# Design review: a minibinder against a Bacillus DUF4176 protein

The site on this target, a DUF4176 domain-containing protein from Bacillus, mixes aromatic side chains with acidic ones, spread over strands and neighboring loops. A binder has to cover nonpolar surface while leaving nearby charged groups with either water or a suitable partner.

Target sequence: MGQNLELELLPIGSVIMFKDWEHPLMVYGRKQMDSETKRTWDYVCCYFPHGNISSEYNFFLNHEDISSVLHLGFINEAELEFQKLFKKEVEEKR

Starting design, an 86-residue minibinder: GYSVDDFPPEQVPFMYAVALHSVLRLNPDADEEKIKEFVEFLIENPDISVDSPEVRSYAKKFGLSEEQVKFVARKMLRLIEYFRNN

The predicted pose of the binder on its target:
């Protein structure tokens, strides 16, 4: 793993604070479409520590709304390779 | 009926967060205090029909359709019941 690799999105399992909310969320999925709004969001998160009780209670949010990262999720070579897909997608957007 | 004070303090923020997210992602301009009021109303009225005039009246308050508010109300009532039993 090169020290110069950058994460485009946080790894799953990261624990974060959202905006001015007082309770943490955990990153459960990335680049997921919310069928209610038809939007693709950077993250789907579940409430910490309750976890994914049901998908209908999870939170769709974008990286810009994360106010802090309390815990960074596990990163291995498979994760770094997967991150390349996010970087490619960003470079190909219009 | 029930009130917000009947729940452990960590569960109430979760219920508010689900409702806030559910409404604000459909209309970012909706009044957050009205959304919290809606959660408190549903907690106090656990047997209310999602088709009732009281539930439907929140559509205008949130700038949403009645079907959107009905959907939010239904999932909120399920979450509230989950926490009441767990």
């Amino acid at each position: 793993m090169g020290q110069n690799l950058e994460l485009e999105l946080l790894p799953i399992g990261s624990v974060i604070m959202f905006k001015d909310w007082e309770h943490p969320l955990m990153v459960y999925g990335r680049k997921q479409m919310d069928s209610e709004t038809k939007r693709t969001w950077d993250y789907v998160c579940c409430y910490f520590p309750h976890g994914n009780i049901s998908s209908e209670y999870n939170f769709f949010l974008n990286h810009e709304d994360i106010s802090s990262v309390l815990h960074l999720g596990f990163i291995n070579e498979a994760e770094l390779e997967f991150q390349k897909l996010f970087k490619k997608e960003v470079e190909e957007k219009r | 009926g029930y009130s917000v004070d009947d729940f452990p303090p960590e569960q109430v923020p979760f219920m508010y967060a689900v409702a806030l997210h559910s409404v604000l992602r459909l209309n970012p301009d909706a009044d957050e205090e009205k959304i919290k009021e809606f959660v408190e109303f549903l907690i106090e009225n656990p047997d209310i029909s999602v088709d009732s005039p009281e539930v439907r009246s929140y559509a205008k308050k949130f700038g949403l359709s009645e079907e959107q508010v009905k959907f939010v109300a239904r999932k909120m009532l399920r979450l509230i019941e989950y926490f009441r039993n767990n």

All structures and changes in binding described here are computed, and none is measured.

In the starting model, binder helix 1 lies across target Trp21, Tyr47 and Phe59, while helix 4 meets target loop residues including Glu36, Glu56 and Tyr57. Mutations always refer to the binder. Each variant is made from the current lead, the best design up to that point, and compared with it.

## Helix 1 and the aromatic surface

The mutation p.Leu24Trp is predicted to strengthen binding. Binder Leu24 has no steady partner, whereas the tryptophan reaches target Phe18, Trp41 and Asp65. The larger indole probably covers surface that leucine cannot reach. Nearby contacts rearrange, with target Trp21 exchanging binder Ala17 for Leu20 and His21. This variant becomes the current lead.

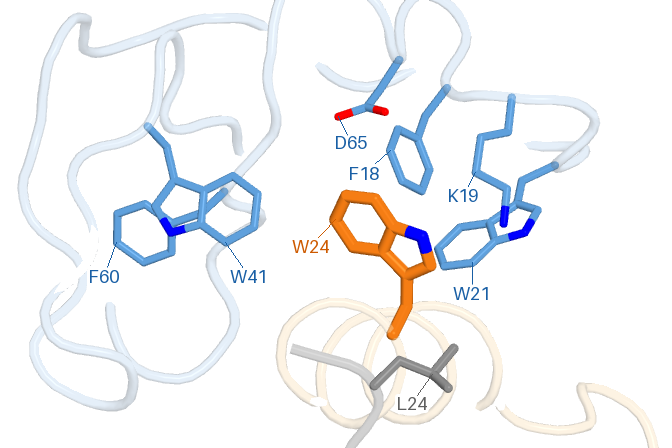
Position 24 in p.Leu24Trp, with the old side chain gray, the new one orange, and target residues including Phe18, Trp41 and Asp65 blue. Dashes in these pictures mark polar contacts in a single prediction; the text follows the consensus of the predictions, so the two can differ.

With p.Ala17Leu, predicted affinity is lower. The leucine keeps alanine's contacts with target Tyr47 and Phe59 and adds Trp21 and His23. Elsewhere, binder Glu32 loses its salt bridge to target Lys19, and binder Leu79 its backbone hydrogen bond to target Tyr57. Fitting the extra bulk into these surroundings may cost more than it returns. The current lead keeps Ala17.

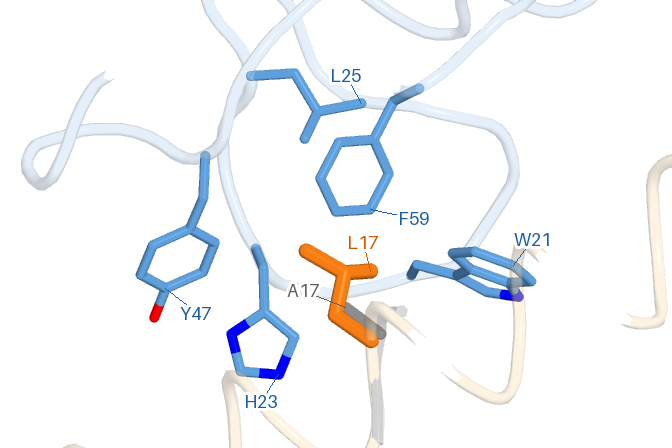
The p.Ala17Leu site among target Trp21, His23, Tyr47 and Phe59.

## Helix 4 beside target Glu36

Introducing p.Phe71Leu is computed to be strongly unfavorable. The binder's phenylalanine rests against target Glu36, which the shorter leucine only grazes. Contacts also shift along helix 1, where binder Ala17 leaves target Phe59, so the ring may help set how the whole binder sits. Phe71 stays.

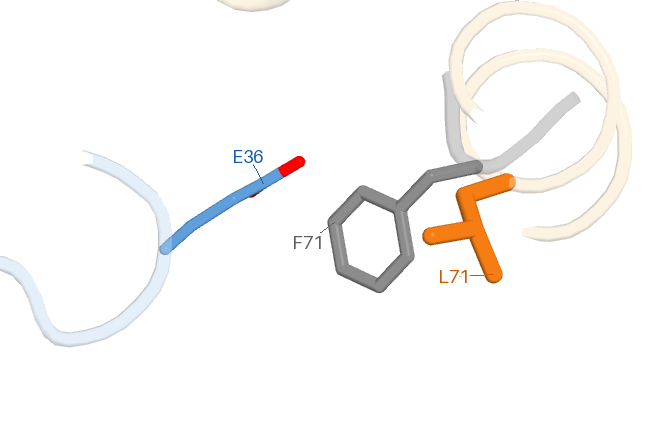
The p.Phe71Leu site beside target Glu36.

## Helices 1 and 4 along the target loops

Together, p.Phe14Arg + p.Val18Asn are predicted to weaken binding. Binder Arg14 still lies against target Tyr47 and His50 and makes a backbone hydrogen bond to Tyr47, but loses Ile53. Binder Asn18 stays on target Tyr57 and bonds to its backbone. The new hydrogen bonds may not repay the cost of stripping water from these polar side chains, though neither mutation can be blamed alone. The pair is dropped.

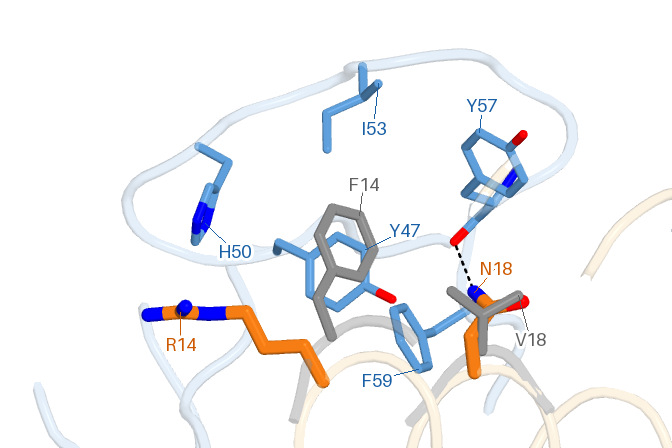
The p.Phe14Arg + p.Val18Asn sites with target Tyr47, His50, Ile53 and Tyr57.

Predicted affinity is lower for p.Arg78Gln. Binder Arg78 forms a salt bridge with target Glu56, while the neutral, shorter glutamine hardly reaches Glu56 or Tyr57. Loss of the charge pair is the likely cause, and arginine is retained.

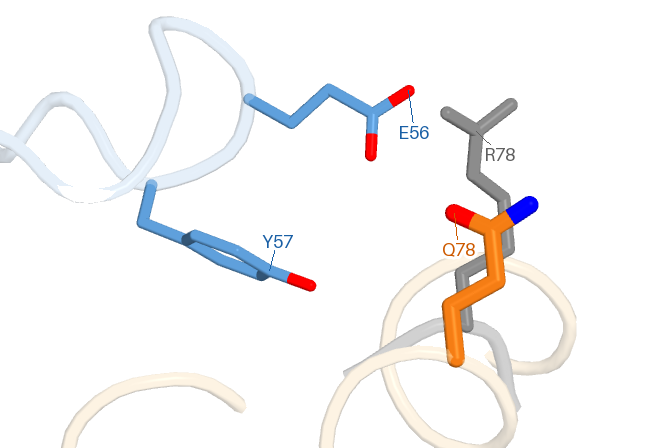
The p.Arg78Gln site facing target Glu56 and Tyr57.

The mutation p.Phe14Met leaves predicted affinity about the same. Methionine touches target Tyr47, His50 and Ile53 just as phenylalanine does, suggesting that a flexible nonpolar chain can stand in for the ring. The current lead is unchanged.

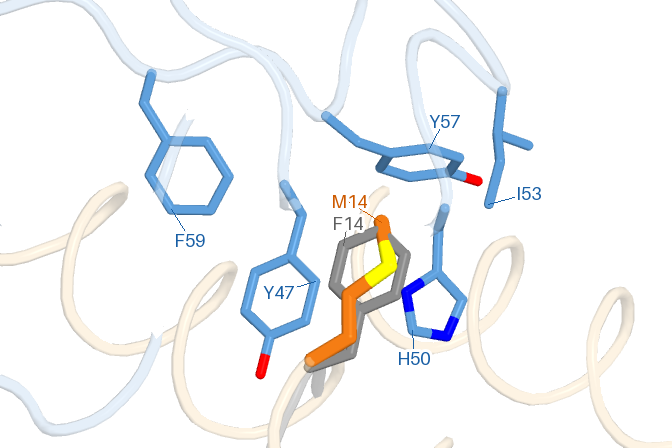
The p.Phe14Met site against target Tyr47, His50 and Ile53.

The combination p.Phe14Asp + p.Glu32Phe is computed to be highly unfavorable. Binder Asp14 makes no lasting contact with the target. In helix 2, binder Phe32 leans on target Lys19, giving up glutamate's salt bridge to that residue and its hydrogen bond to target Trp21. The binder also shifts on the site. A short carboxylate plausibly suits the surface around target Ile53 poorly, but the two effects are not separated, and neither mutation is kept.

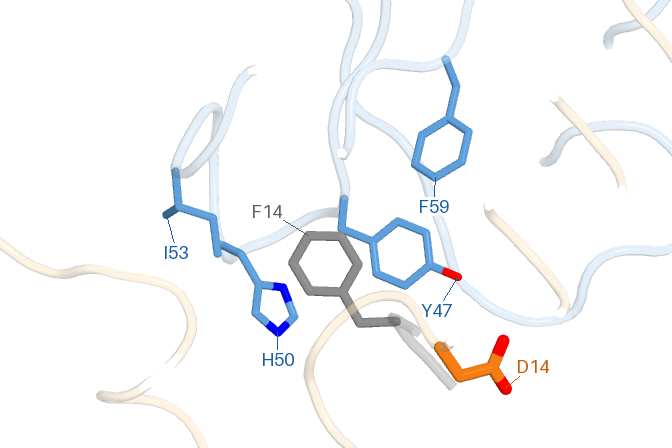
The p.Phe14Asp site with target Tyr47, His50, Ile53 and Phe59.

For p.Phe14Tyr, the computed effect is essentially neutral. Tyrosine preserves the packing against target Tyr47, His50 and Ile53, and a backbone hydrogen bond to Tyr47 brings no evident benefit. The hydroxyl appears to be tolerated, and the current lead keeps Phe14.

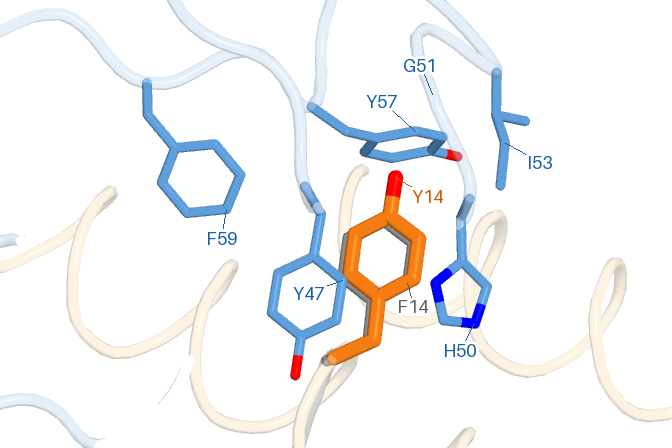
The p.Phe14Tyr site near target Tyr47, His50 and Ile53.

## Around target Glu56 and Tyr57

The mutation p.Arg78Asp is predicted to weaken binding greatly. It replaces the salt bridge to target Glu56 with a close approach of negative charges, and binder Leu79 loses its backbone hydrogen bond to target Tyr57. Repulsion would explain why aspartate fares worse than neutral glutamine. It is not carried forward.

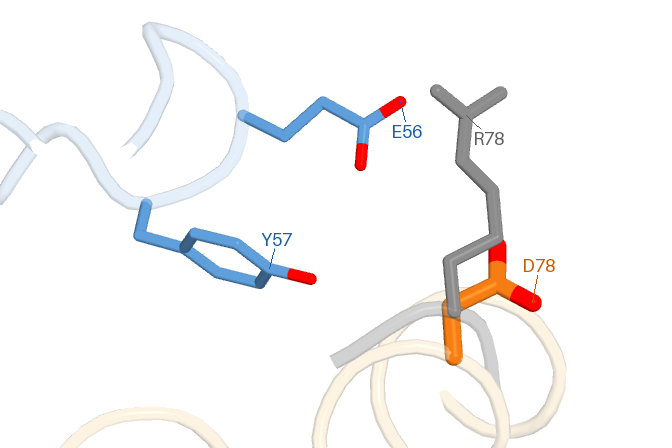
The p.Arg78Asp site next to target Glu56 and Tyr57.

With p.Lys75Asp + p.Arg78Lys, predicted affinity is much lower. Binder Lys78 still pairs with target Glu56. Binder position 75, however, goes from a salt bridge with target Glu36 to a like charge beside it, although it gains a backbone hydrogen bond to target Tyr57. The charge reversal is the likelier culprit, but this variant alone cannot establish that. Both mutations are set aside.

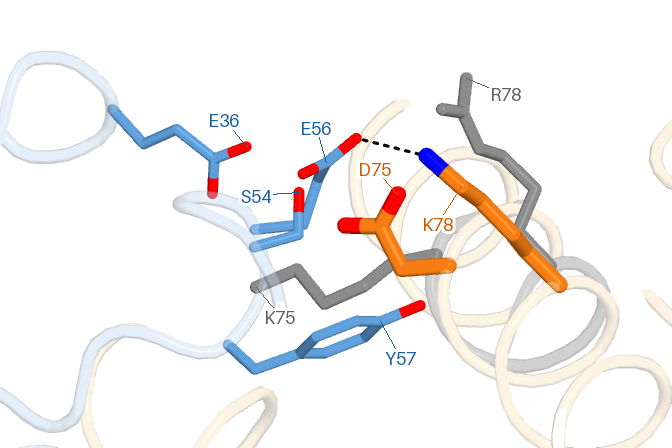
The p.Lys75Asp + p.Arg78Lys sites with target Glu36, Glu56 and Tyr57.

On its own, p.Arg78Lys is computed to be unfavorable. The salt bridge to target Glu56 survives, so the contacts do not explain the loss, though arginine's broad guanidinium may pair better with a carboxylate. The penalty is smaller than for the double mutation, which implicates binder Asp75 in the additional loss there. Arg78 remains.

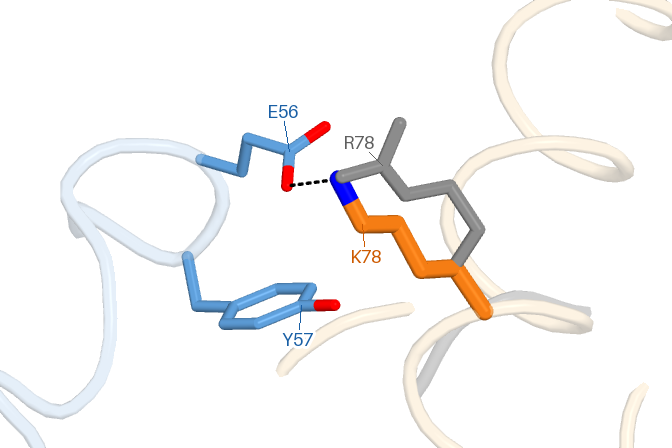
The p.Arg78Lys site opposite target Glu56 and Tyr57.

Predicted binding is little changed by p.Val18Trp. Tryptophan keeps valine's contact with target Tyr57, reaches Phe59 and hydrogen bonds to the backbone of Asn58. Why these additions yield no gain is unclear from the contacts. The current lead keeps Val18.

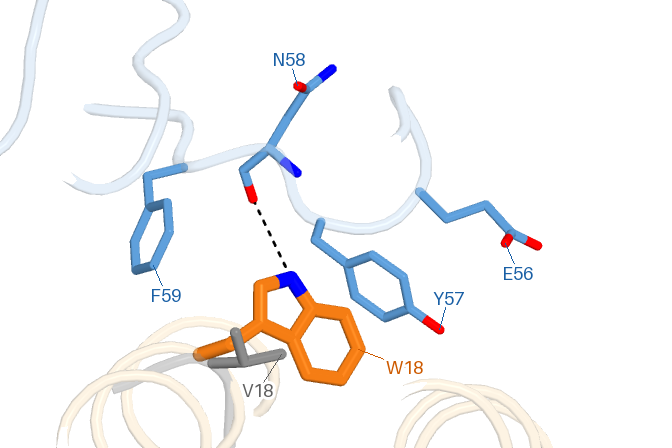
The p.Val18Trp site alongside target Tyr57, Asn58 and Phe59.

Introducing p.Arg78Tyr is computed to be very unfavorable. Tyrosine lacks the charge for arginine's salt bridge to target Glu56, but the binder cannot be placed reliably in this variant, so its new contacts are unknown. The mutation is discarded.

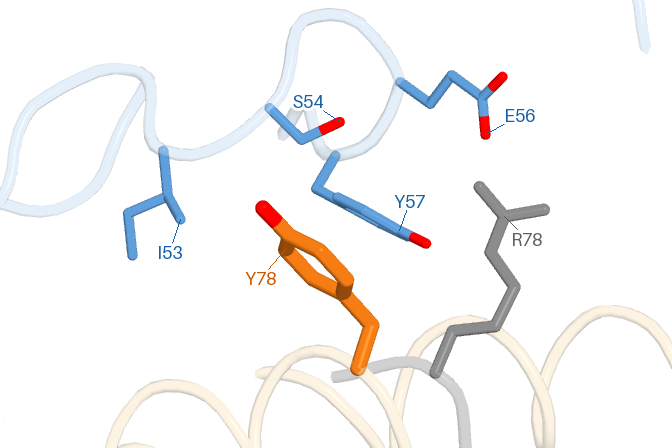
The p.Arg78Tyr site with target Ile53, Ser54, Glu56 and Tyr57.

## Helix 1 over target Phe18, Trp21 and Phe59

The pair p.Leu20Phe + p.His21Asn is predicted to strengthen binding. Binder Phe20 keeps leucine's contact with target Trp21 and extends to Phe18. Binder Asn21 preserves the hydrogen bond to the backbone of target Phe60 and the contact with Phe59, but sheds histidine's packing against Trp21 and Phe60. Binder Phe14 and Val18 also settle against target Phe59. A larger ring beside a smaller polar residue may fit this surface more closely, though the credit belongs to the pair. This variant becomes the current lead.

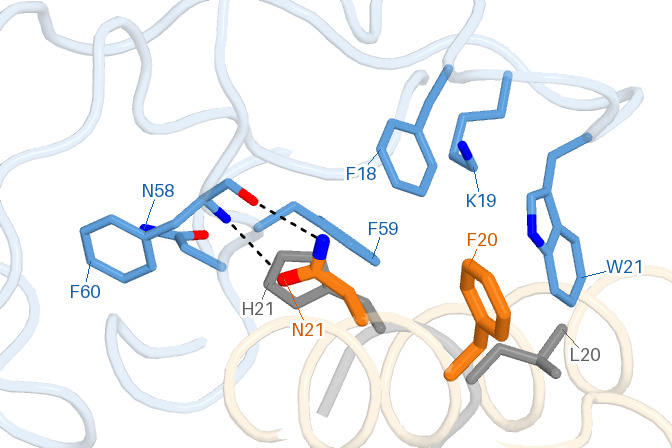
The p.Leu20Phe + p.His21Asn sites over target Phe18, Trp21, Phe59 and Phe60.

Made in this background, p.Ala17Leu gives higher predicted affinity. Leucine holds alanine's contacts with target Trp21, Tyr47 and Phe59 and adds Phe18 and Leu25, neither of which it engaged in the earlier variant. The backgrounds differ only at binder positions 20 and 21, so those changes apparently let it seat more deeply among the nonpolar residues. Leu17 joins the current lead.

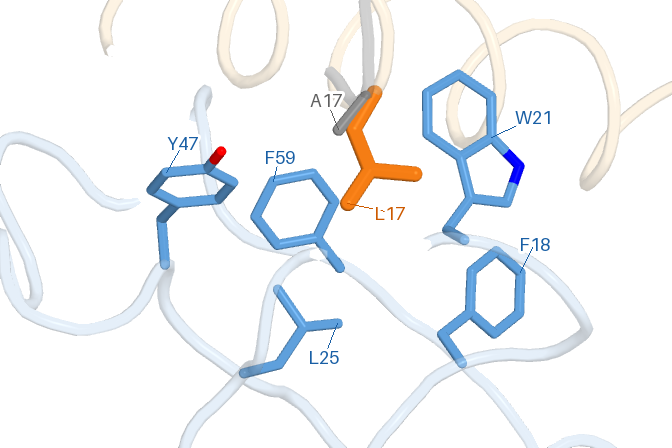
The p.Ala17Leu site among target Phe18, Trp21, Leu25, Tyr47 and Phe59.

Predicted affinity is far lower with p.Leu17Phe. The ring meets the same target residues as leucine, and binder Phe14 loses target His50. That modest change hardly accounts for so large a drop, although a rigid, wider ring may crowd the pocket. Leucine is retained.

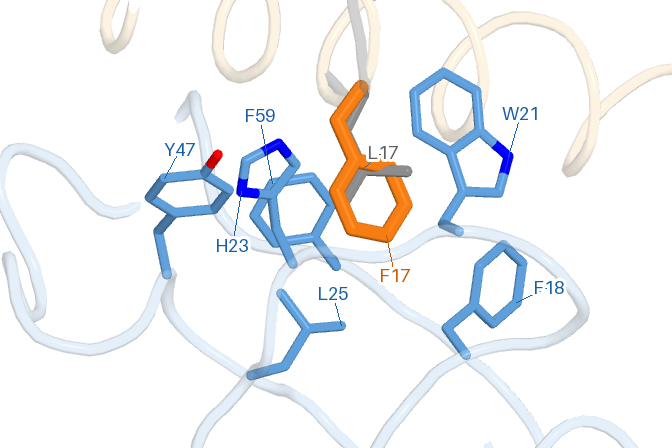
The p.Leu17Phe site surrounded by target Phe18, Trp21, Leu25, Tyr47 and Phe59.

## The acidic patch at target Asp34 and Glu36

The mutation p.Arg25Ala is predicted to weaken binding sharply. In the current lead, binder Arg25 forms salt bridges with target Asp34 and Glu36 and lies against Trp41 and Phe60. Alanine offers neither the charge nor the reach, and no dependable bound arrangement emerges. The current lead stands.

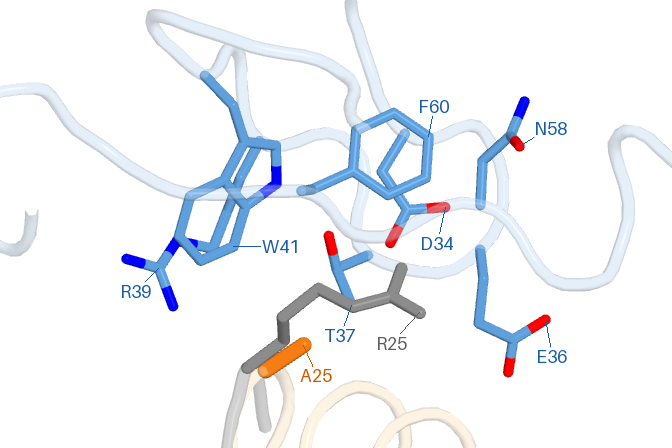
The p.Arg25Ala site with target Asp34, Glu36, Trp41 and Phe60.

At the same position, p.Arg25Leu is computed to be strongly unfavorable. The modelled complex is again too uncertain for contacts to be read. Since nonpolar bulk does not make up for arginine, its charge and length probably matter for engaging target Asp34 and Glu36. Arg25 stays.

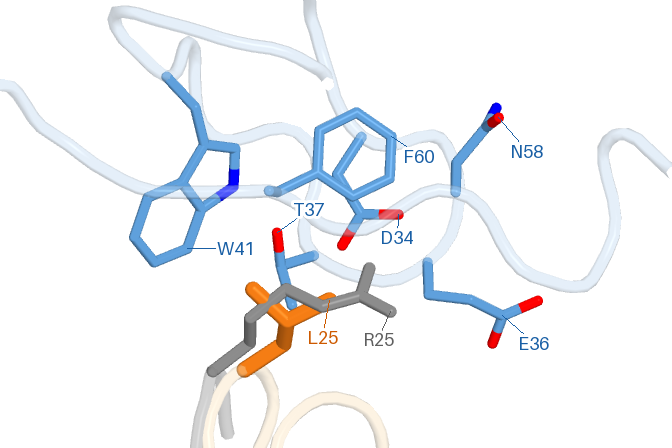
The p.Arg25Leu site near target Asp34, Glu36, Trp41 and Phe60.

## The pocket at target Leu25

With p.Leu17Tyr, predicted affinity is lower. Tyrosine gives up target Phe18 and Leu25, instead touching His23 and hydrogen bonding to the backbone of Glu22. Binder Phe20 also loses target Phe18. The ring seems to turn away from the nonpolar pocket, and its polar partner may explain why it costs less than phenylalanine. The mutation is not adopted.

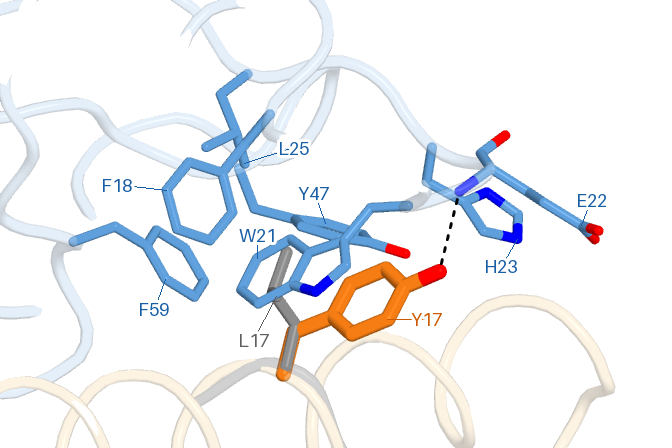
The p.Leu17Tyr site with target Phe18, Trp21, Glu22, His23 and Leu25.

## The interface as a whole

The best design overall carries p.Ala17Leu + p.Leu20Phe + p.His21Asn + p.Leu24Trp. Its predicted affinity is much higher than that of the starting design, and its interface is modelled with confidence.

Final sequence: GYSVDDFPPEQVPFMYLVAFNSVWRLNPDADEEKIKEFVEFLIENPDISVDSPEVRSYAKKFGLSEEQVKFVARKMLRLIEYFRNN

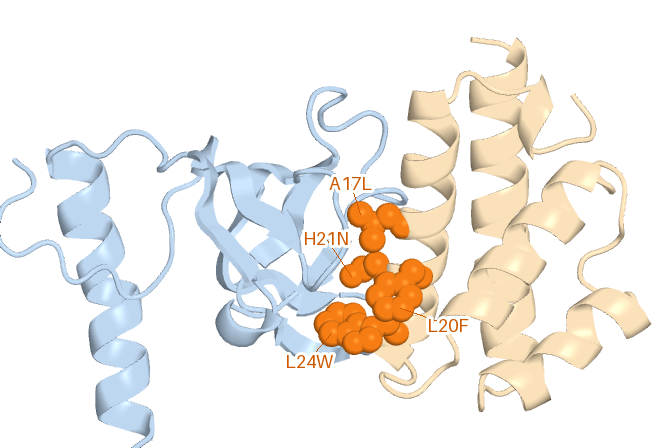
The final complex, with the target pale blue, the binder pale orange and the side chains that differ from the start shown as orange spheres.

The predictions favor a closely fitted nonpolar face on binder helix 1. Tryptophan at position 24 covers target Phe18 and Trp41, and phenylalanine at 20 works together with asparagine at 21, which bonds to the target backbone. Leucine at 17 is favored with that pair in place but not without it, and phenylalanine or tyrosine there is disfavored. Binder position 14 accepts phenylalanine, tyrosine or methionine, and position 18 valine or tryptophan. Charged residues at 14 fare poorly, though they appear only alongside other mutations.

Around that face, the predictions favor positive charges against the target's acids: binder Arg25 at target Asp34 and Glu36, binder Lys75 at target Glu36, and binder Arg78, in preference even to lysine, at target Glu56. They argue against replacing either arginine, putting an acid at binder position 75 or 78, or trading the ring of binder Phe71 for leucine.